Biochemist: The surface this minibinder covers is made of a helix and the serine-rich loops beside it, on a bacterial KTSC domain-containing protein.

The target sequence is: MRRNPVSSSSLASVGYDETTRTLEVEFNSGSAYQYFDVPMSTYTELTTADSIGRYFVEHVRDAYRHRRL

The starting binder, 88 residues long, is: SEEEETEEMLKKLKFLAEMVDPAFAYLKKQAKTSPKYRRIYEKHRGTHKKLRKAYEKAAKNRDKKAAKKTSNQYLDLMEAVDKLVAAN

Computed backbone of the complex, before any changes:
Amino acid sequence: MRRNPVSSSSLASVGYDETTRTLEVEFNSGSAYQYFDVPMSTYTELTTADSIGRYFVEHVRDAYRHRRL
Amino acid sequence: SEEEETEEMLKKLKFLAEMVDPAFAYLKKQAKTSPKYRRIYEKHRGTHKKLRKAYEKAAKNRDKKAAKKTSNQYLDLMEAVDKLVAAN
């Protein structure tokens, strides 16, 4: 999945596939995860949040099924 | 149950530490060549060190209340740093 860099101390890049509704996140630690059945509105809110890391933990991490890449 | 709640809180705290601790290694590296990142790192590194100690204590003691408090403080630290990183 194509990802775009983000301005965050914790996240390195974020990608979204509207067709599969899959959010992909790469952390500055080098790990990456895919989150499934994520609405596009959640992706938009994540990438425009004041703290992308905080938004991710509060609204994404526990809300959607995921796998580590 | 109380045990399930404690385990969930400790898992959340562990995830936050695994997310934020490498972020501070990243800040320290960027601080070598960026005055912006140096100011951010120097401003927050003391708080980060305190939170790592609080995490270790909460995990060792399996203390749900301390784990919740430490998790919230990790989130606050991450937010404060991210806002400064995003600022011009």

How do the two fit together?

Structural biologist: The structures and binding effects are all computed, not measured, and may be mistaken. From the binder's first helix, F15, L16 and M19 cover a largely nonpolar target patch that includes F27, G53, F56 and V57. From its third helix, D76 and E79 form salt bridges with target R54, while D82 hydrogen bonds to target S8, S9 and S51.

Biochemist: The first mutant is F15->Y, in the binder's first helix. How does it fare?

Structural biologist: It is predicted to bind much more tightly. F15 rests against target F56 and R61. Tyrosine, the same ring with a hydroxyl added, stays against R61 and gains a backbone hydrogen bond with it. Binder M19 takes up the contact with F56, and binder Y26 reaches target S9 and N28, although binder P22 leaves target S29 and binder L75 leaves target V57. A ring that can also hydrogen bond plausibly suits this polar edge of the patch. This mutant becomes the working design.

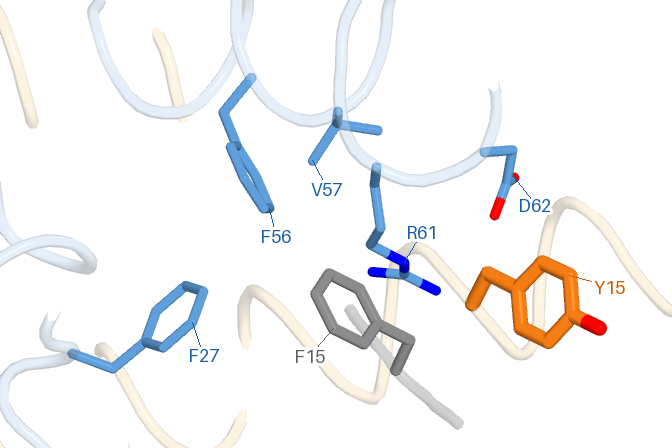
The binder edit F15->Y, with the old side chain gray, the new one orange, and target F27, F56, V57, R61 and D62 blue. Here and below, any dashes link polar atoms that lie close in one sampled model; the text follows the consensus of the predictions, so the two can differ.

Biochemist: What about L27->F in the first helix together with D76->L in the third?

Structural biologist: That mutant is predicted to bind much more weakly. In the working design, L27 lies against target S9 and D76 pairs with target R54. The mutant cannot be placed reliably on the target, so its contacts are unknown. The ring may crowd the loop, and leucine cannot form a salt bridge, but the two effects cannot be separated.

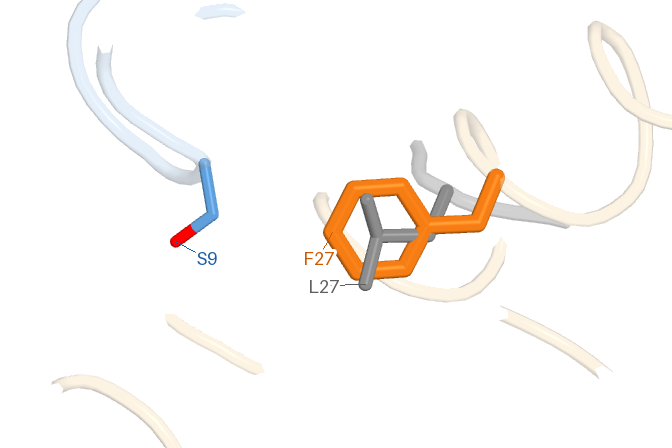
The binder edit L27->F, shown with target S9.

Biochemist: And L27->I alone?

Structural biologist: Binding is predicted to be weaker than for the working design. Isoleucine touches target S9 as leucine does, but binder Y26 loses S9 and binder M19 loses target F27. Isoleucine branches closer to the backbone, which may disturb how its neighbours sit.

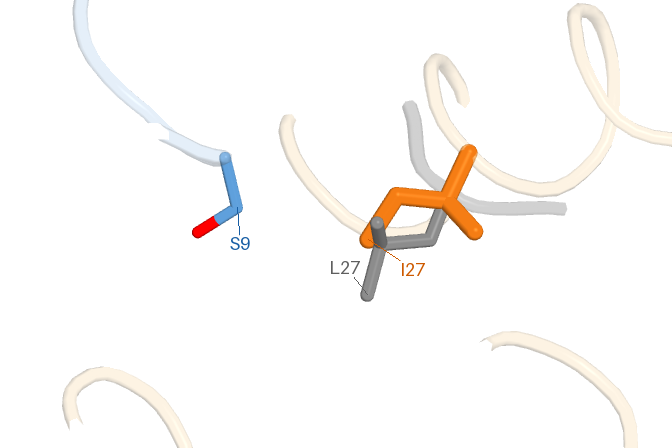
The binder edit L27->I beside target S9.

Biochemist: What does L75->D do in the third helix?

Structural biologist: The prediction is that it binds much more weakly. In the working design, L75 lies against target R54 and E58. Aspartate makes a salt bridge with R54, but also puts its negative charge near that of E58. Binder D76 loses its own bridge to R54, and binder L27 comes off target S9. The likely result is an exchange of salt bridges, paid for with repulsion and lost nonpolar surface.

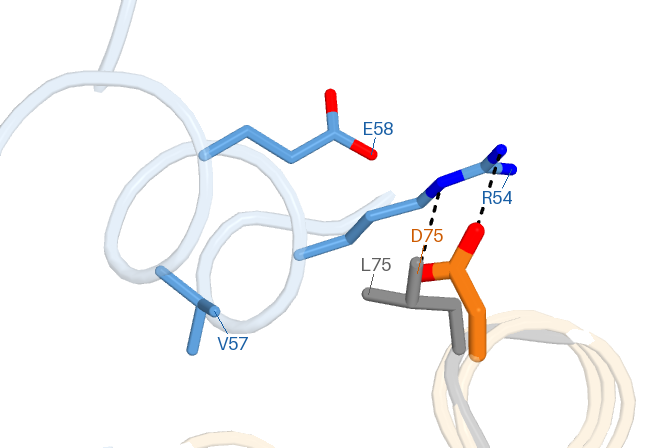
The binder edit L75->D with target R54, V57 and E58.

Biochemist: Next door, how does D76->N compare?

Structural biologist: It is predicted to bind about as tightly as the working design. The salt bridge to target R54 becomes a hydrogen bond, and binder M19 loses its contact with target F27. A neutral polar partner seems sufficient here, perhaps because binder E79 still supplies a negative charge to R54. The working design keeps D76.

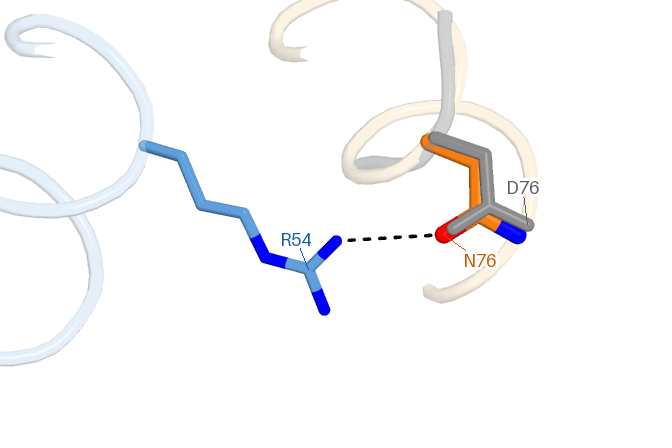
The binder edit D76->N next to target R54.

Biochemist: What happens with Y26->D and K83->R together?

Structural biologist: Much weaker binding is predicted. In the working design, Y26 covers target S9 and N28, and K83 leans on target D50. No dependable arrangement emerges for the mutant. Replacing a broad ring with a small charged group could be costly, as could fitting in arginine's larger tip, but neither edit is isolated.

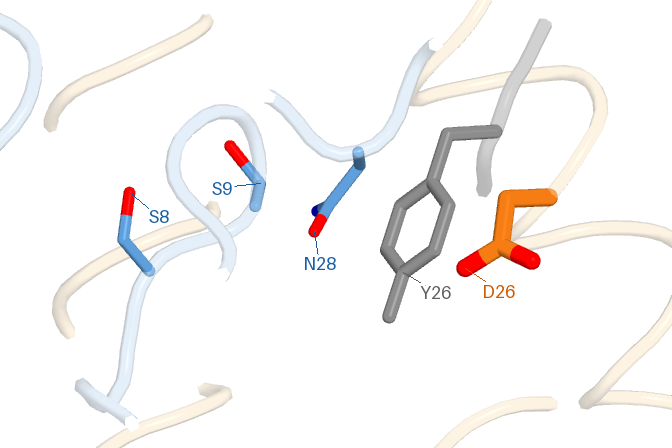
The binder edit Y26->D with target S8, S9 and N28.

Biochemist: And the adjacent edits D82->V and K83->Q?

Structural biologist: This pair is also predicted to bind much more weakly. D82 hydrogen bonds to target S8, S9 and S51 and to the backbone of S9 and G53, while K83 touches target D50. A carboxylate is well suited to gathering serine hydroxyls and backbone amides, and valine's side chain can bond with neither. That is a plausible cause, but the mutant's placement is uncertain and the edit at 83 may contribute.

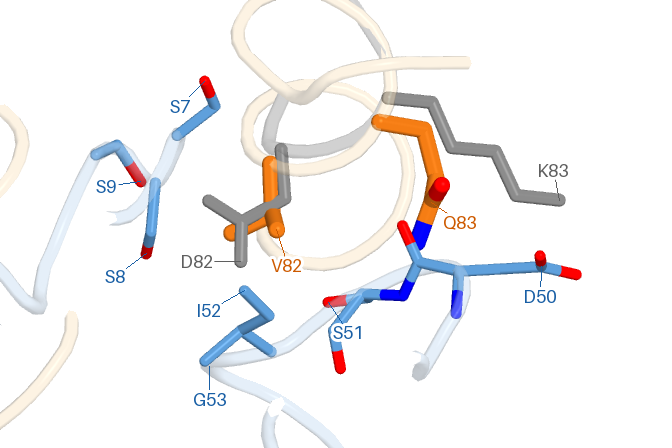
The binder edits D82->V and K83->Q, laid onto the earlier design's pose, with target S7, S8, S9, D50, S51, I52 and G53.

Biochemist: How about Y15->Q with A86->Y, near the end of the third helix?

Structural biologist: The mutant is expected to bind much more weakly. Glutamine only grazes target R61 and D62, giving up tyrosine's packing and hydrogen bond with R61. Where A86 hardly reaches target S7, Y86 lies against S7 and S8 and hydrogen bonds to the S8 backbone. Meanwhile, binder Y26 and L27 lose target S9, and binder M78 loses target R54. The new contacts apparently fail to offset the losses, though either edit could be responsible.

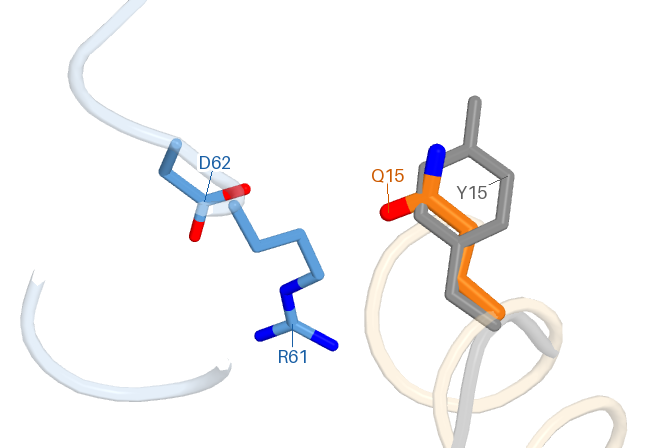
The binder edit Y15->Q with target R61 and D62, the old binder laid onto the new pose.

Biochemist: Back at binder position 27, what does L27->Q give?

Structural biologist: It is predicted to bind much more weakly. Glutamine scarcely meets target S9, and binder Y26 loses that serine too, despite new contacts from binder V81 to S9 and binder L75 to target V57. Taken with the isoleucine result, this suggests that both leucine's nonpolar character and its shape matter here.

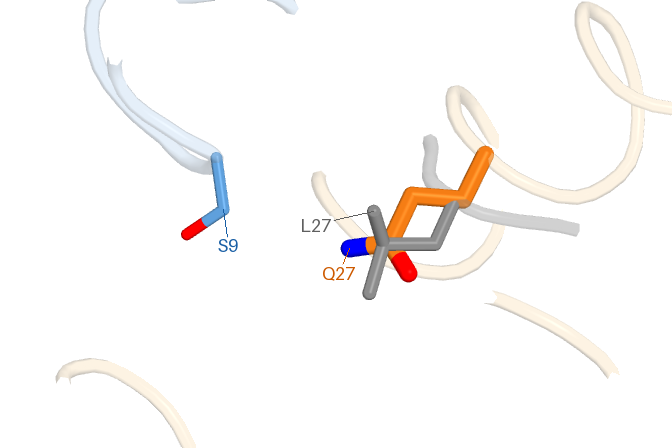
The binder edit L27->Q, shown with target S9.

Biochemist: What about K29->R in the first helix with V81->A in the third?

Structural biologist: Together they are predicted to bind more tightly. K29 has no lasting contact with the target, whereas arginine just brushes target N28. Valine and alanine at 81 both only skim target S9. Binder P22 regains target S29 and binder L75 regains target V57, while binder Y15 loses its hydrogen bond with target R61 and binder Y26 leaves S9. These mixed changes do not clearly explain the gain or assign it to either edit. Both enter the working design.

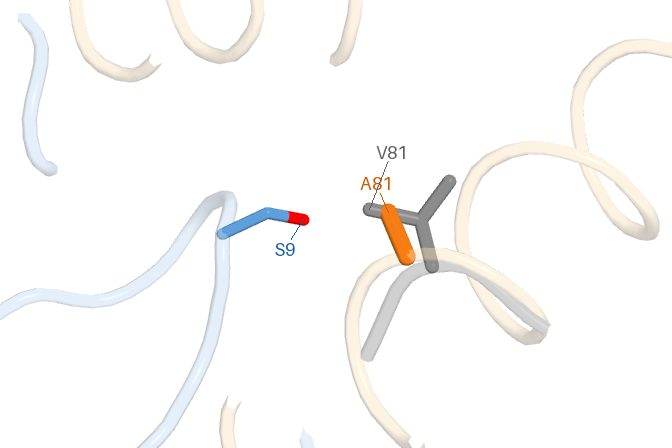
The binder edit V81->A with target S9.

Biochemist: On that background, how does K83->Y do?

Structural biologist: Predicted binding is much weaker. Lysine lies against target D50, and with tyrosine there is no trustworthy bound structure to inspect. This edit comes alone, so position 83 appears sensitive in its own right. A flexible, positive side chain may suit the acidic neighbour better than a bulky ring does.

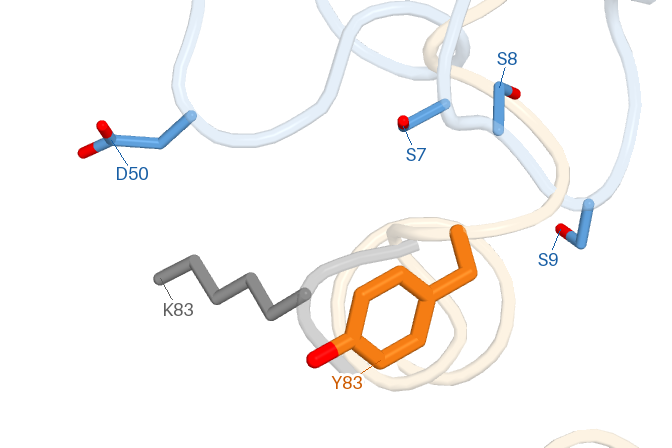
The binder edit K83->Y, laid onto the earlier design's pose, with target S7, S8, S9 and D50.

Biochemist: And P22->D, within the first helix?

Structural biologist: That mutant is predicted to bind much more tightly. Aspartate sits against target S29, just as proline does. Binder Y26 recovers target S9, while binder M19 loses target S10 and F56, and binder A23 also loses S10. The contacts alone do not account for so large a gain. Proline lacks the amide hydrogen used in helical hydrogen bonding, so replacing it may let the helix settle better. The working design now includes D22.

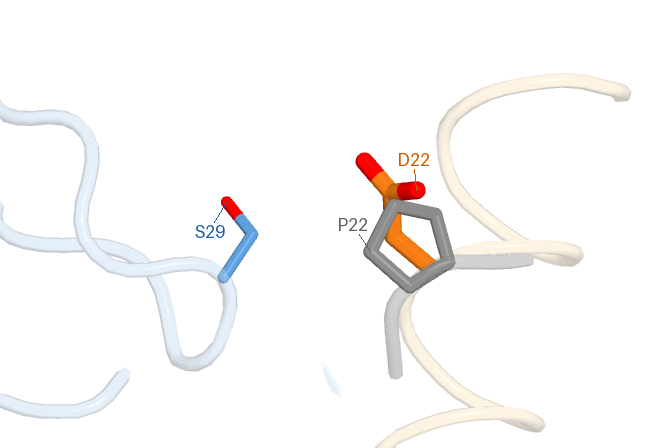
The binder edit P22->D beside target S29.

Biochemist: One position along, what does A23->L do?

Structural biologist: It is predicted to make the design bind much more weakly. Both side chains touch target S9, but with leucine, binder L27 loses S9 and binder K83 loses target D50. The extra bulk may act as a wedge, holding other parts of the binder away from the loops.

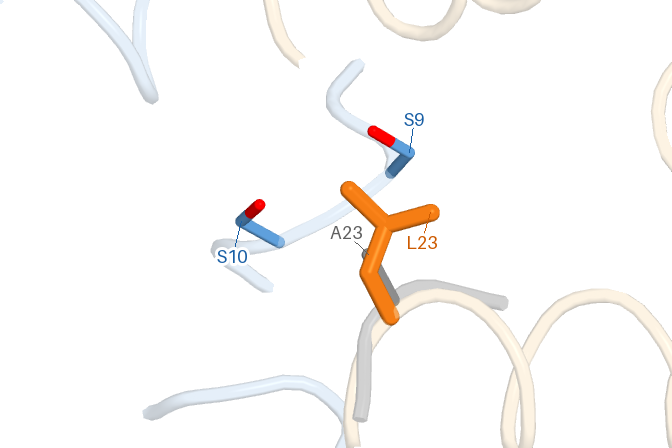
The binder edit A23->L with target S9 and S10.

Biochemist: How does L75->Y compare with the working design?

Structural biologist: It is predicted to bind more weakly. Leucine now rests on target R54 and V57, and tyrosine keeps both and adds E58. Binder K12 gains a salt bridge to target D62, and binder Y15 reaches V57. However, binder E79 comes near the like charge of target D50, binder D22 leaves target S29, binder M78 leaves V57, and binder D82 loses a hydrogen bond to the backbone of target I52. The ring seems to gain local contact at the expense of the wider fit.

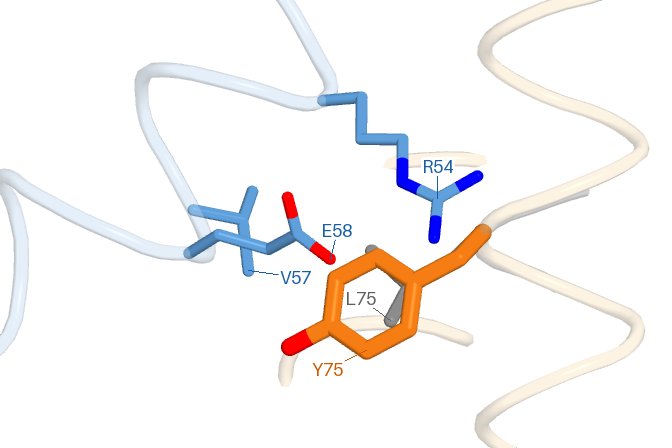
The binder edit L75->Y with target R54, V57 and E58.

Biochemist: What does D76->N do in the present working design?

Structural biologist: Again, predicted binding is essentially unchanged. A hydrogen bond to target R54 replaces the salt bridge, and the other contacts hold. Seeing this in two backgrounds strengthens the inference that the charge at 76 is dispensable. D76 stays.

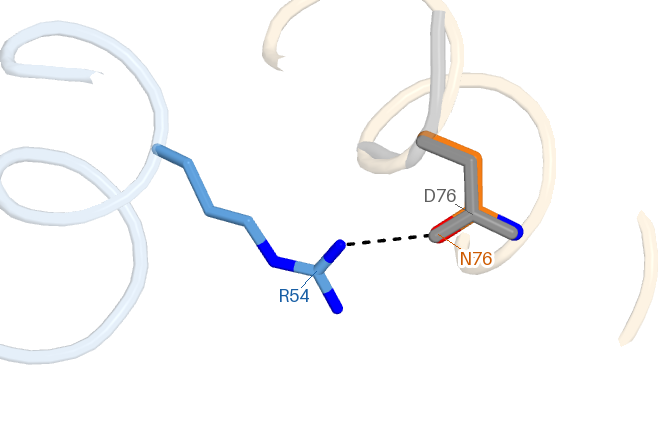
The binder edit D76->N, shown with target R54.

Biochemist: And A23->R combined with L75->D?

Structural biologist: The combination is predicted to bind much more weakly. The binder sits differently on the target. A23's contact with target S9 gives way to arginine's glancing approach to target S10 and F27, and position 75 leaves target R54 and V57 for a salt bridge with target R61. Bulk at 23 and aspartate at 75 are each unfavorable in earlier mutants, so both may contribute.

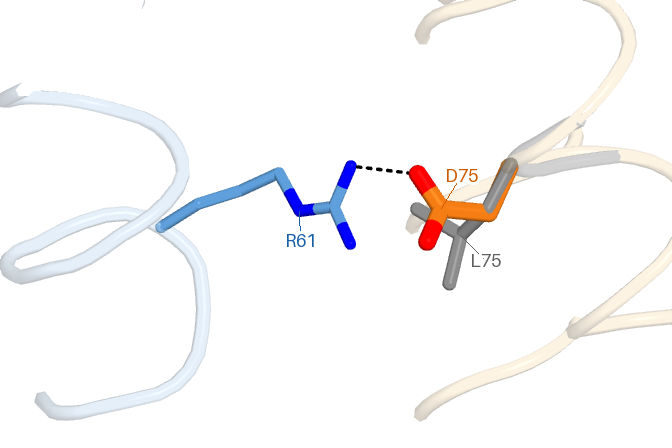
The binder edit L75->D with target R61, the old binder laid onto the new pose.

Biochemist: What about R29->E with Y37->F, which is in the second helix?

Structural biologist: The mutant is predicted to bind about equally well. In the working design, R29 now hydrogen bonds to the backbone of target N28, whereas glutamate makes no persistent contact. Neither ring at 37 engages the target steadily, and binder D82 loses its bond to the backbone of target I52. Those lost bonds seem to matter little, unless the two edits offset each other. Neither edit is kept.

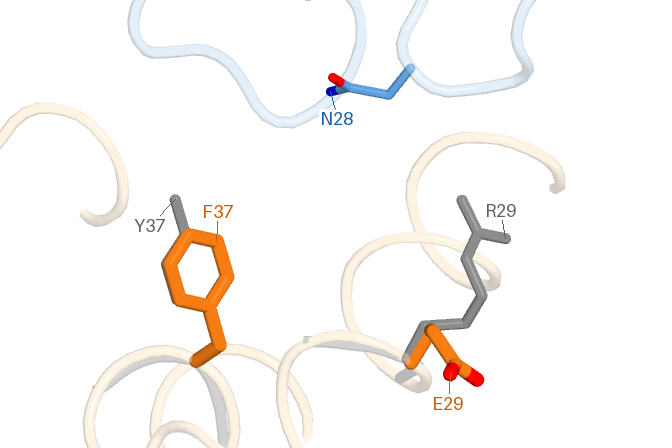
The binder edits R29->E and Y37->F with target N28.

Biochemist: Which design comes out best overall?

Structural biologist: The one carrying F15->Y, P22->D, K29->R and V81->A. It is predicted to bind much more tightly than the starting binder, and its interface is modelled with confidence.

Its sequence is: SEEEETEEMLKKLKYLAEMVDDAFAYLKRQAKTSPKYRRIYEKHRGTHKKLRKAYEKAAKNRDKKAAKKTSNQYLDLMEAADKLVAAN

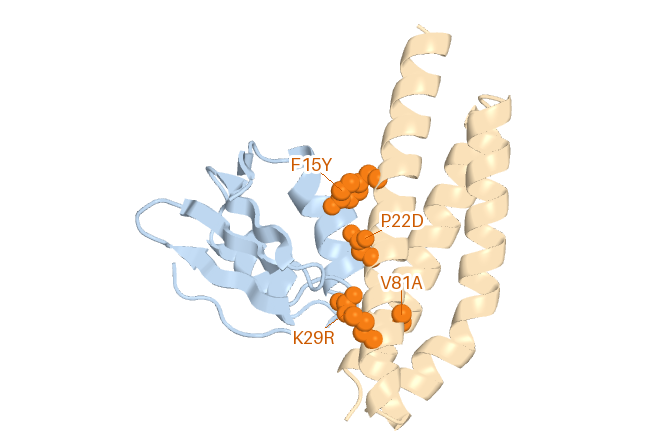
The whole final complex, with the target pale blue, the binder pale orange, and the side chains that differ from the start as orange spheres.

Biochemist: So what does this target want from a binder?

Structural biologist: The predictions favor two helices that lay nonpolar side chains over target G53 and V57, here binder L16, M19, L75 and M78, with polar partners around them. Binder D82 bonds into the serine loops, E79 pairs with target R54, and K83 lies against target D50. At binder position 76, aspartate and asparagine serve about equally.

Along the binder's first helix, they favor tyrosine at 15 against target R61, aspartate over proline at 22, a small residue at 23 and leucine at 27. Binder Y26 covers target S9 and N28, although its contribution, like that of D82, is never isolated. R29 and A81 help as a pair, but the arginine appears replaceable.

The changes to avoid in the binder, on these predictions, are bulk at 23, isoleucine or glutamine at 27, aspartate or tyrosine at 75, and tyrosine at 83. An added salt bridge or a larger ring is a poor trade when it disturbs the fit against the target's serine loops.